The target is adenosylmethionine decarboxylase from Hyphomicrobiales, an enzyme of polyamine biosynthesis, and the sequence shown may be a single domain of it. The binder is a nanobody directed at a site where helical surface meets a neighbouring strand.

Target sequence: MNNARFLTDSRRIIKALRQASKDAHANLLAVHHHIFTPDGGVTAFALLAESHISIHTWPESSYAALDIFMCGACDPLACLPALTSALLPSRLVITRVMRGIASCEALALASD

Starting nanobody: EVQLVESGGGLVQAGGSLRLSCVASGITLSNSLLAWYRQPPGNERDWVATIYREITSYADSVKGRFTVSRDNAKNTLYLQMNSLEPEDTATYYCWDGTENIWGQGTLVTVSS

The two are predicted to dock like this:
């Protein structure tokens, strides 16, 4: 995500991860995060049943990188409304990778 | 060739309503991540609303007044704007985040 906003707001990011999990009908097991100094970048991880969502923010570059890994009937694109509304990117780059085991799909969100 | 074409903008009195349309060609919108953005005169582009399948999200400034929707048969994205305010004056753009393409924009002017 490029030109993203609220990249130091860990509460907003965690709220978005919970909502994204609900929208994808995923089973949320835990959410963990860490805030880095001096720029306040956030790493957050949503642990899901057989799945996960991760986010890393670089406030100094207005940049966020996300990985969404989901299996079965879950659709990782369903996570994007909550995540885009939380970070308000002007540009979103999506890379989709199908994995042959258990019909899993990985969605990487990054600039460039 | 893929393109998005917005229409339905114009001049409207405060408190009025307007419906914007975004017609796609060269792609099918039904499984795309879609959004409306707006650019107020002299300001940066702001996110307005996102839709993916049945999942919608809205900027706080437009919640309860604007509704995003999609007609798959017409391959068209809509923005219904009610209770318009002068602060809603902007050029409105549709965006397909899955294909990373923008429309040309349609101007909405709300007079007091």
């Amino acid at each position: 995500m490029n030109n993203a906003r609220f990249l130091t707001d860990s509460r907003r990011i965690i709220k978005a991860l919970r909502q994204a999990s609900k929208d994808a009908h995923a089973n949320l097991l835990a959410v963990h995060h860490h805030i880095f100094t001096p720029d306040g970048g956030v790493t957050a991880f949503a642990l899901l049943a057989e799945s996960h969502i991760s986010i890393h923010t670089w406030p100094e570059s207005s940049y966020a990188a996300l990985d969404i890994f989901m299996c079965g009937a879950c659709d990782p694109l369903a996570c994007l409304p909550a995540l885009t509304s939380a970070l308000l990117p002007s540009r979103l780059v999506i890379t989709r990778v199908m994995r042959g085991i258990a019909s899993c799909e990985a969605l990487a969100l990054a600039s460039d | 060739e893929v393109q998005l074409v917005e229409s339905g903008g114009g001049l409207v009195q405060a408190g009025g309503s307007l419906r914007l349309s975004c017609v796609a060609s060269g792609i099918t919108l039904s499984n795309s991540l879609l959004a409306w953005y707006r650019q107020p005169p002299g300001n940066e582009r702001d996110w307005v609303a996102t839709i993916y399948r049945e999942i919608t999200s809205y900027a706080d400034s437009v919640k309860g007044r604007f509704t995003v929707s999609r007609d798959n048969a017409k391959n068209t994205l809509y923005l219904q704007m009610n209770s318009l305010e002068p602060e809603d004056t902007a050029t409105y753009y549709c965006w397909d985040g899955t294909e990373n393409i923008w429309g040309q924009g349609t101007l909405v002017t709300v007079s007091s």

Numbering is sequential along each chain and follows no antibody scheme. Every structure and outcome here is computed, and none rests on a binding measurement.

On the target, the site includes the helical residues Asp23, Leu77, Ala78, Leu80, Pro81, Thr84 and Ser85, the strand around Leu92 and Ile94, and Asp75 in a loop. The starting nanobody meets the helices mainly through CDR2, with help from CDR1 and the framework, while CDR3 reaches the strand. Each trial is built on, and compared with, the best design so far, called the incumbent.

## Trial 1: position 57

Ser57Ala, in CDR2, is predicted to boost binding. The serine donates a hydrogen bond to the backbone of target Pro81, whereas alanine simply rests against that residue. A small nonpolar group may suit this spot better than a hydroxyl, which must shed water to form its bond. Ala57 is carried forward.

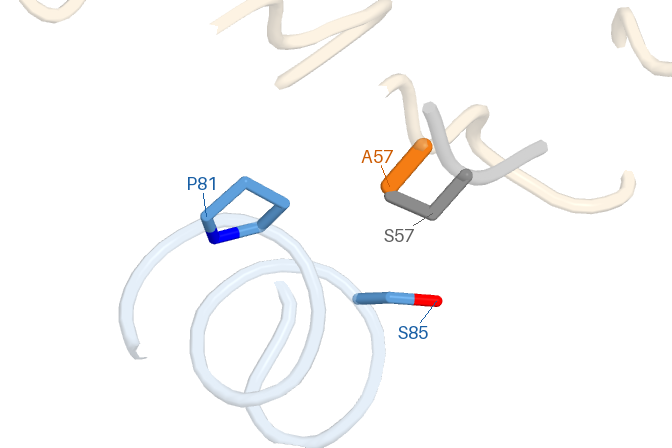
Ser57Ala beside target Pro81 and Ser85, with the old side chain in gray, the new one in orange and target residues in blue. Dashes in these pictures mark polar contacts in a single prediction; only those that persist from model to model count as bonds in the text.

## Trial 2: positions 50, 55 and 97

With Thr50Ser + Ile55Glu + Gly97Ser, predicted affinity decreases sharply, and no reliable binding arrangement emerges. In the incumbent, Thr50 lies against target Pro81, Ile55 covers Asp23, Ala78 and Pro81, and Gly97 of CDR3 grazes Ile94. Glutamate at 55 would bring negative charge close to Asp23, a plausible liability, although the substitutions cannot be judged separately.

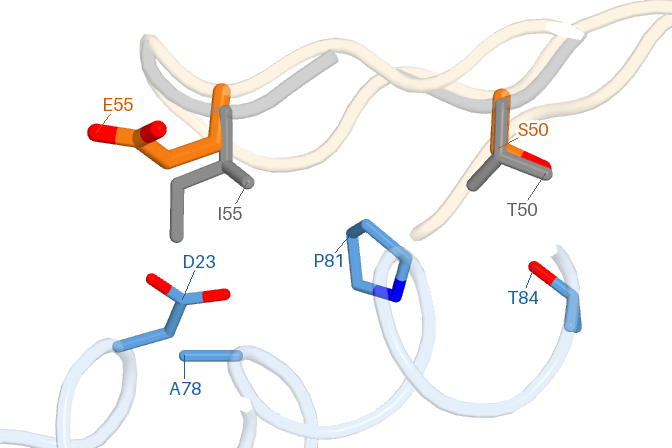
Ile55Glu and Thr50Ser, laid onto the earlier design's pose, with target Asp23, Ala78, Pro81 and Thr84.

## Trial 3: position 55

Predicted affinity increases with Ile55Leu. Leucine keeps the contacts with target Asp23 and Ala78 but, in this model, gives up the one with Pro81. The contacts alone do not explain the gain; moving the branch point away from the backbone may let the side chain settle more comfortably. Leu55 joins the incumbent.

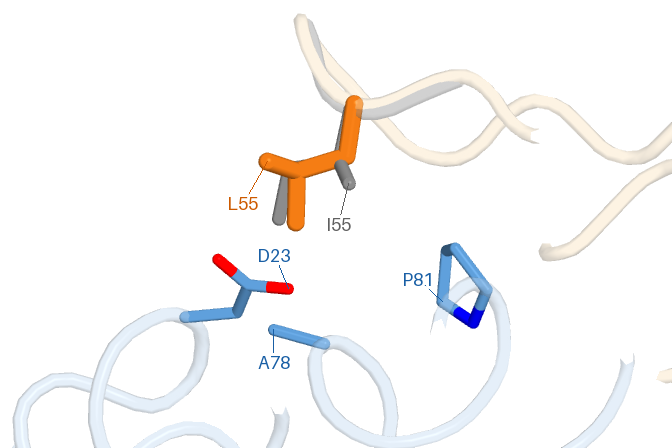
Ile55Leu with target Asp23, Ala78 and Pro81.

## Trial 4: position 57

Ala57Asn is predicted to diminish binding greatly. Asparagine still lies against target Pro81 and restores a hydrogen bond to its backbone. Since serine also makes that bond and also trails alanine, the bond probably does not repay the cost of placing a polar group here, and the larger amide may add crowding. Ala57 stays.

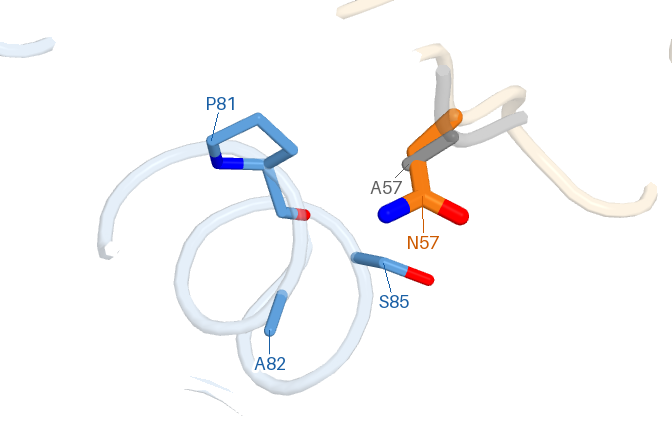
Ala57Asn with target Pro81, Ala82 and Ser85.

## Trial 5: positions 52, 58 and 97

Tyr52Trp + Tyr58His + Gly97Ile brings a large decrease in predicted affinity. In CDR2, tryptophan preserves the tyrosine's hydrogen bond to target Asp75 and its packing on Leu77 and Ala78, and adds Pro81. His58, like Tyr58, only brushes Ser85, while Ile97 now packs against Ile94.

Elsewhere, binder Thr50 gains a hydrogen bond to target Thr84, but binder Arg53 loses its salt bridge to Asp75. That loss may outweigh the added packing, though it cannot be traced to any one substitution. The incumbent is unchanged.

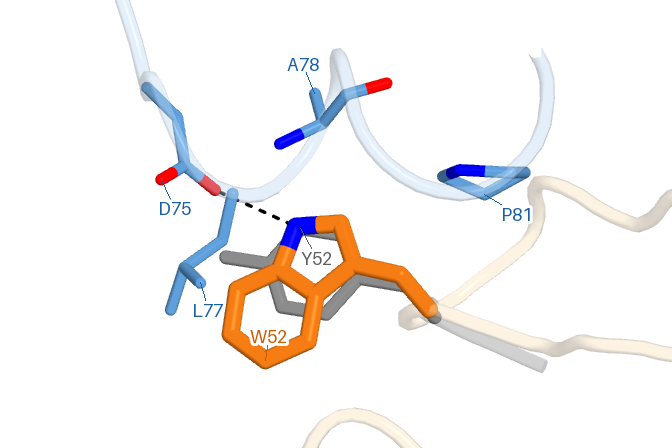
Tyr52Trp with target Asp75, Leu77, Ala78 and Pro81.

## Trial 6: position 97

Gly97Tyr is predicted to diminish binding. Where glycine hardly reaches target Ile94, the ring contacts both Ile94 and Leu77, and the bond from binder Thr50 to target Thr84 appears again. These gains do not account for the decline. One possibility is that the ring fits awkwardly among its present neighbours in the binder. Gly97 is retained.

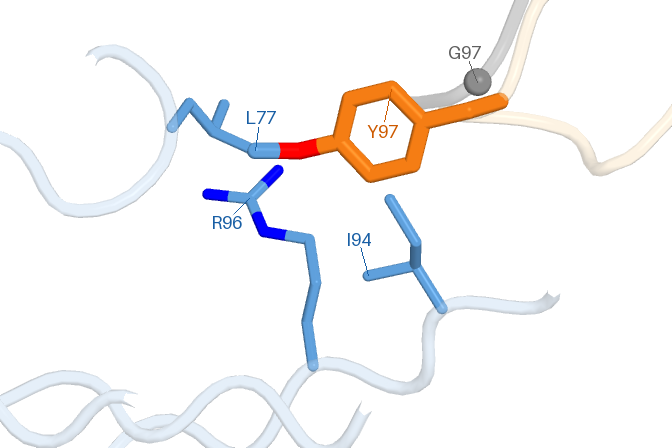
Gly97Tyr with target Leu77, Ile94 and Arg96.

## Trial 7: positions 55, 57 and 98

Predicted affinity decreases steeply for Leu55Lys + Ala57Ser + Thr98Asn. Lys55 forms a salt bridge with target Asp23 and touches Pro81, but leaves Ala78. Ser57 recovers its backbone hydrogen bond to Pro81, and in CDR3 Asn98 stays as remote from Leu77 and Arg96 as threonine is. Binder Leu33, Trp47 and Thr50 also pick up contacts with target Leu77, Pro89 and Thr84, respectively.

The set reverses the favourable change of trial 1, and lysine may cover the helix less well than leucine. Whatever the share of each, the new polar interactions do not compensate, and the variant is dropped.

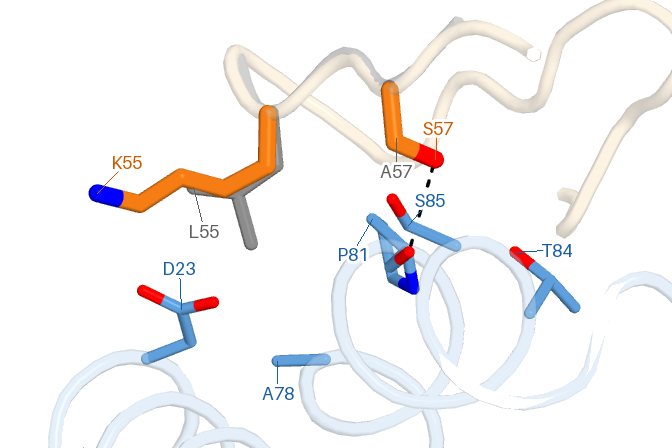
Leu55Lys and Ala57Ser with target Asp23, Ala78, Pro81, Thr84 and Ser85.

## Trial 8: position 100

Asn100Asp leaves predicted affinity essentially unchanged. This CDR3 residue goes from having no stable contact to forming a salt bridge with target Arg91. An ion pair at the rim of an interface competes with water and may yield little net benefit. The incumbent keeps Asn100.

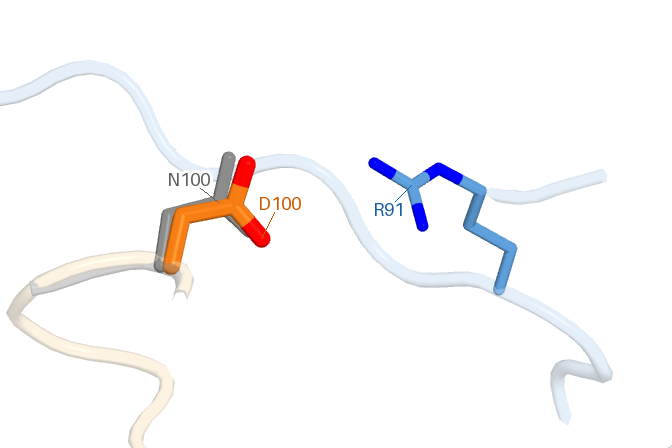
Asn100Asp with target Arg91.

## Trial 9: position 52

Tyr52Ile is predicted to diminish binding severely, and the complex can no longer be modelled with confidence. Tyrosine lays its ring over target Leu77 and Ala78 while hydrogen-bonding to Asp75. Isoleucine has neither a flat ring nor a side-chain donor, so it probably cannot fill either role. Tyr52 remains.

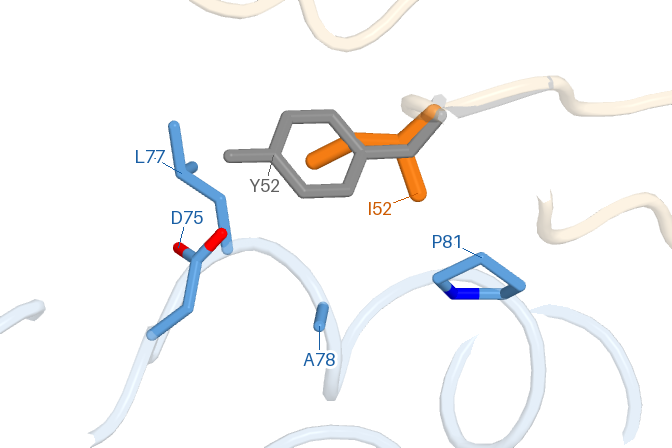
Tyr52Ile, laid onto the earlier design's pose, with target Asp75, Leu77, Ala78 and Pro81.

## Trial 10: position 52

A large decrease in predicted affinity follows Tyr52Phe, which removes only the hydroxyl. The ring still sits on target Leu77 and Ala78 and also meets Pro81, but all contact with Asp75 is gone. This points to the tyrosine's hydrogen bond as an important anchor that aromatic packing cannot replace. The incumbent stands.

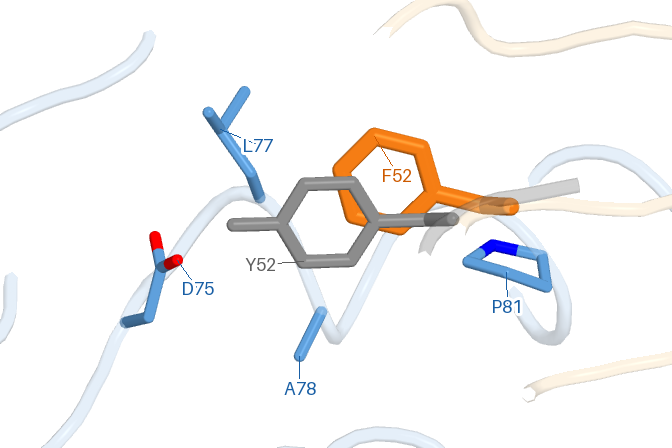
Tyr52Phe with target Asp75, Leu77, Ala78 and Pro81.

## Trial 11: positions 52, 55 and 58

Tyr52Asp + Leu55Tyr + Tyr58Leu is predicted to diminish binding drastically and yields no dependable model of the complex. Aspartate at 52 would replace the donor to target Asp75 with a like charge, which fits the preceding trials as a likely cause. A bulkier residue over Asp23 and Ala78 may also contribute, whereas Tyr58 has only a marginal contact with Ser85 to lose. None of the substitutions is kept.

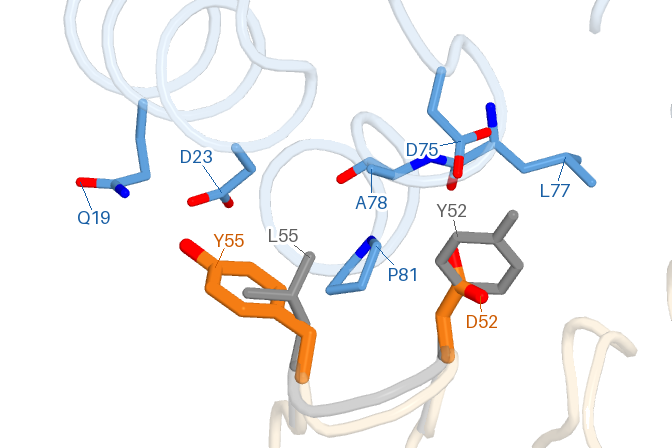
Tyr52Asp and Leu55Tyr, laid onto the earlier design's pose, with target Gln19, Asp23, Asp75, Leu77, Ala78 and Pro81.

## Trial 12: positions 33, 95 and 97

Leu33Ile + Trp95Val + Gly97Tyr is predicted to boost binding. In CDR1, Ile33 keeps the leucine's contact with target Leu80 and adds Leu77. In CDR3, Val95 relinquishes the tryptophan's hold on Leu92, and Tyr97 takes it over while also packing against Thr84 and Ile94. Binder Tyr37 regains a starting hydrogen bond to the backbone of target Pro89, Thr50 bonds to Thr84, and Tyr52 touches Pro81.

Because Gly97Tyr alone is unfavourable in trial 6, its effect appears to depend on context. Removing the bulky tryptophan may free room for the ring to lie along the strand, although the part played by Ile33 is not isolated. All three substitutions enter the incumbent.

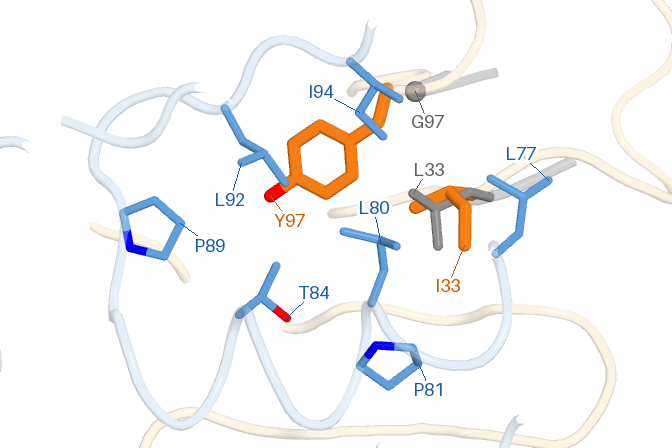
Leu33Ile and Gly97Tyr with target Leu77, Leu80, Pro81, Thr84, Pro89, Leu92 and Ile94.

## Trial 13: position 56

Predicted affinity holds about level with Thr56Phe. Both side chains at this CDR2 position merely skim target Pro81, so the added ring seems to find no surface to bury. Thr56 is kept.

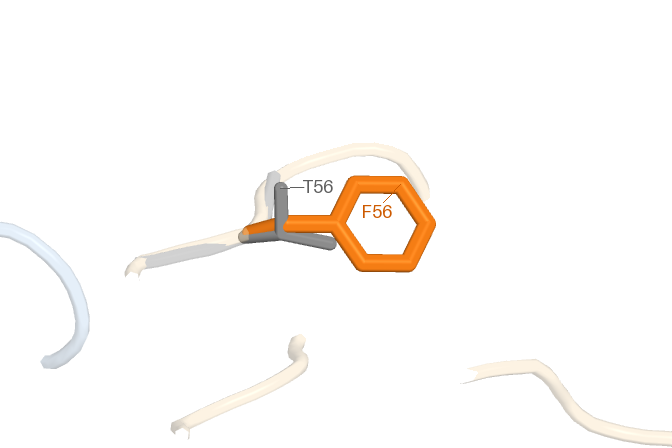
Thr56Phe, with no target residue close enough to be drawn.

## Trial 14: position 54

Glu54Asp has no appreciable effect on predicted binding. Neither acid at this CDR2 position makes a lasting contact with the target, and shortening the side chain preserves its charge. Glu54 stays.

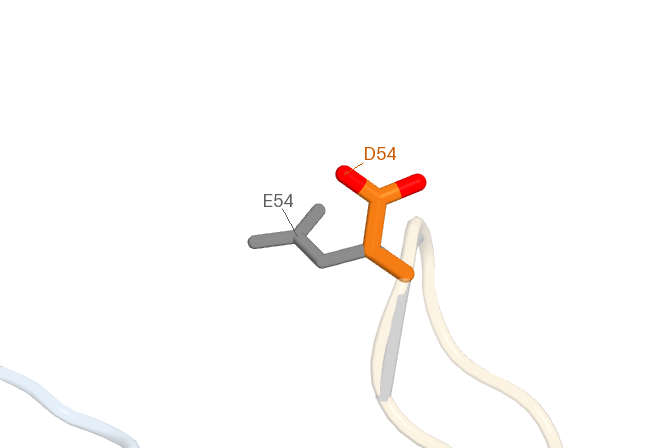
Glu54Asp, with no target residue near enough to appear.

## Trial 15: positions 33, 55 and 56

For Ile33Phe + Leu55Tyr + Thr56Ser, predicted affinity decreases greatly and the binder's placement becomes uncertain. In the incumbent, Ile33 sits against target Leu77 and Leu80, Leu55 against Asp23, Ala78 and Pro81, and Thr56 at the periphery. Aromatic rings may be too large for one or both packed positions. Leu55Tyr also features in trial 11, but is never tested alone. The variant is discarded.

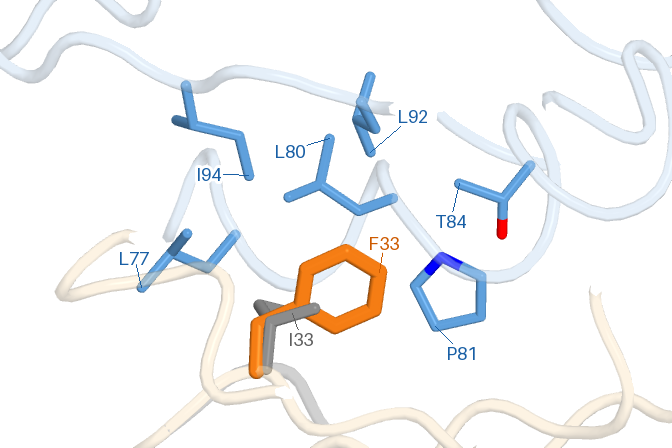
Ile33Phe with target Leu77, Leu80, Pro81, Thr84, Leu92 and Ile94.

## Trial 16: position 53

Arg53Leu is predicted to diminish binding. The CDR2 arginine forms a salt bridge with target Asp75, which leucine scarcely reaches. The loss is smaller than that for Tyr52Phe, suggesting that the ion pair supports the tyrosine's hydrogen bond as a secondary anchor. Arg53 is retained.

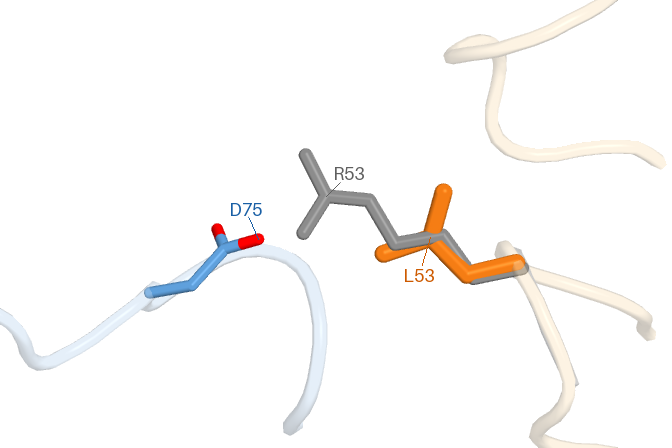
Arg53Leu with target Asp75.

## The final design and what the target favors

The best design is that of trial 12, which differs from the start by Leu33Ile + Ile55Leu + Ser57Ala + Trp95Val + Gly97Tyr. Its predicted affinity is far higher than that of the starting nanobody, and its interface is modelled with confidence.

Final nanobody: EVQLVESGGGLVQAGGSLRLSCVASGITLSNSILAWYRQPPGNERDWVATIYRELTAYADSVKGRFTVSRDNAKNTLYLQMNSLEPEDTATYYCVDYTENIWGQGTLVTVSS

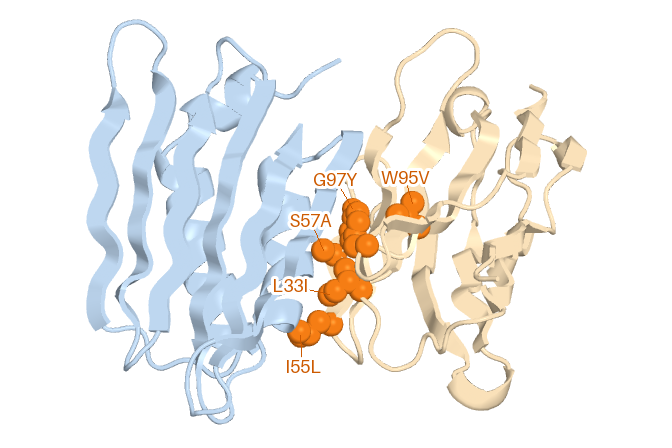
The whole final complex, with the target in pale blue, the binder in pale orange and the side chains that differ from the start as orange spheres.

The predictions favor a polar anchor on target Asp75, supplied by the hydroxyl of binder Tyr52 and the positive charge of Arg53. Beside it, the helical face formed by Leu77, Ala78, Leu80 and Pro81 suits compact nonpolar side chains: leucine at binder position 55, alanine at 57 and, in the best design, isoleucine at 33. Target Leu92 and Ile94 accept a tyrosine at 97, which is favored only in the company of Val95 and Ile33. Binder Thr50 bonds to Thr84, while framework Tyr37, Glu44 and Trp47 complete the interface at Pro89, Met1 and Leu88, respectively.

The predictions argue against replacing Tyr52 or Arg53 and against polar residues at 57. Less certainly, since they appear only in combinations, they disfavor charged or aromatic residues at 55 and a ring at 33. The substitutions tried singly at peripheral positions 54, 56 and 100 bring no predicted gain, and an extra hydrogen bond or salt bridge is not in itself a sign of a better design.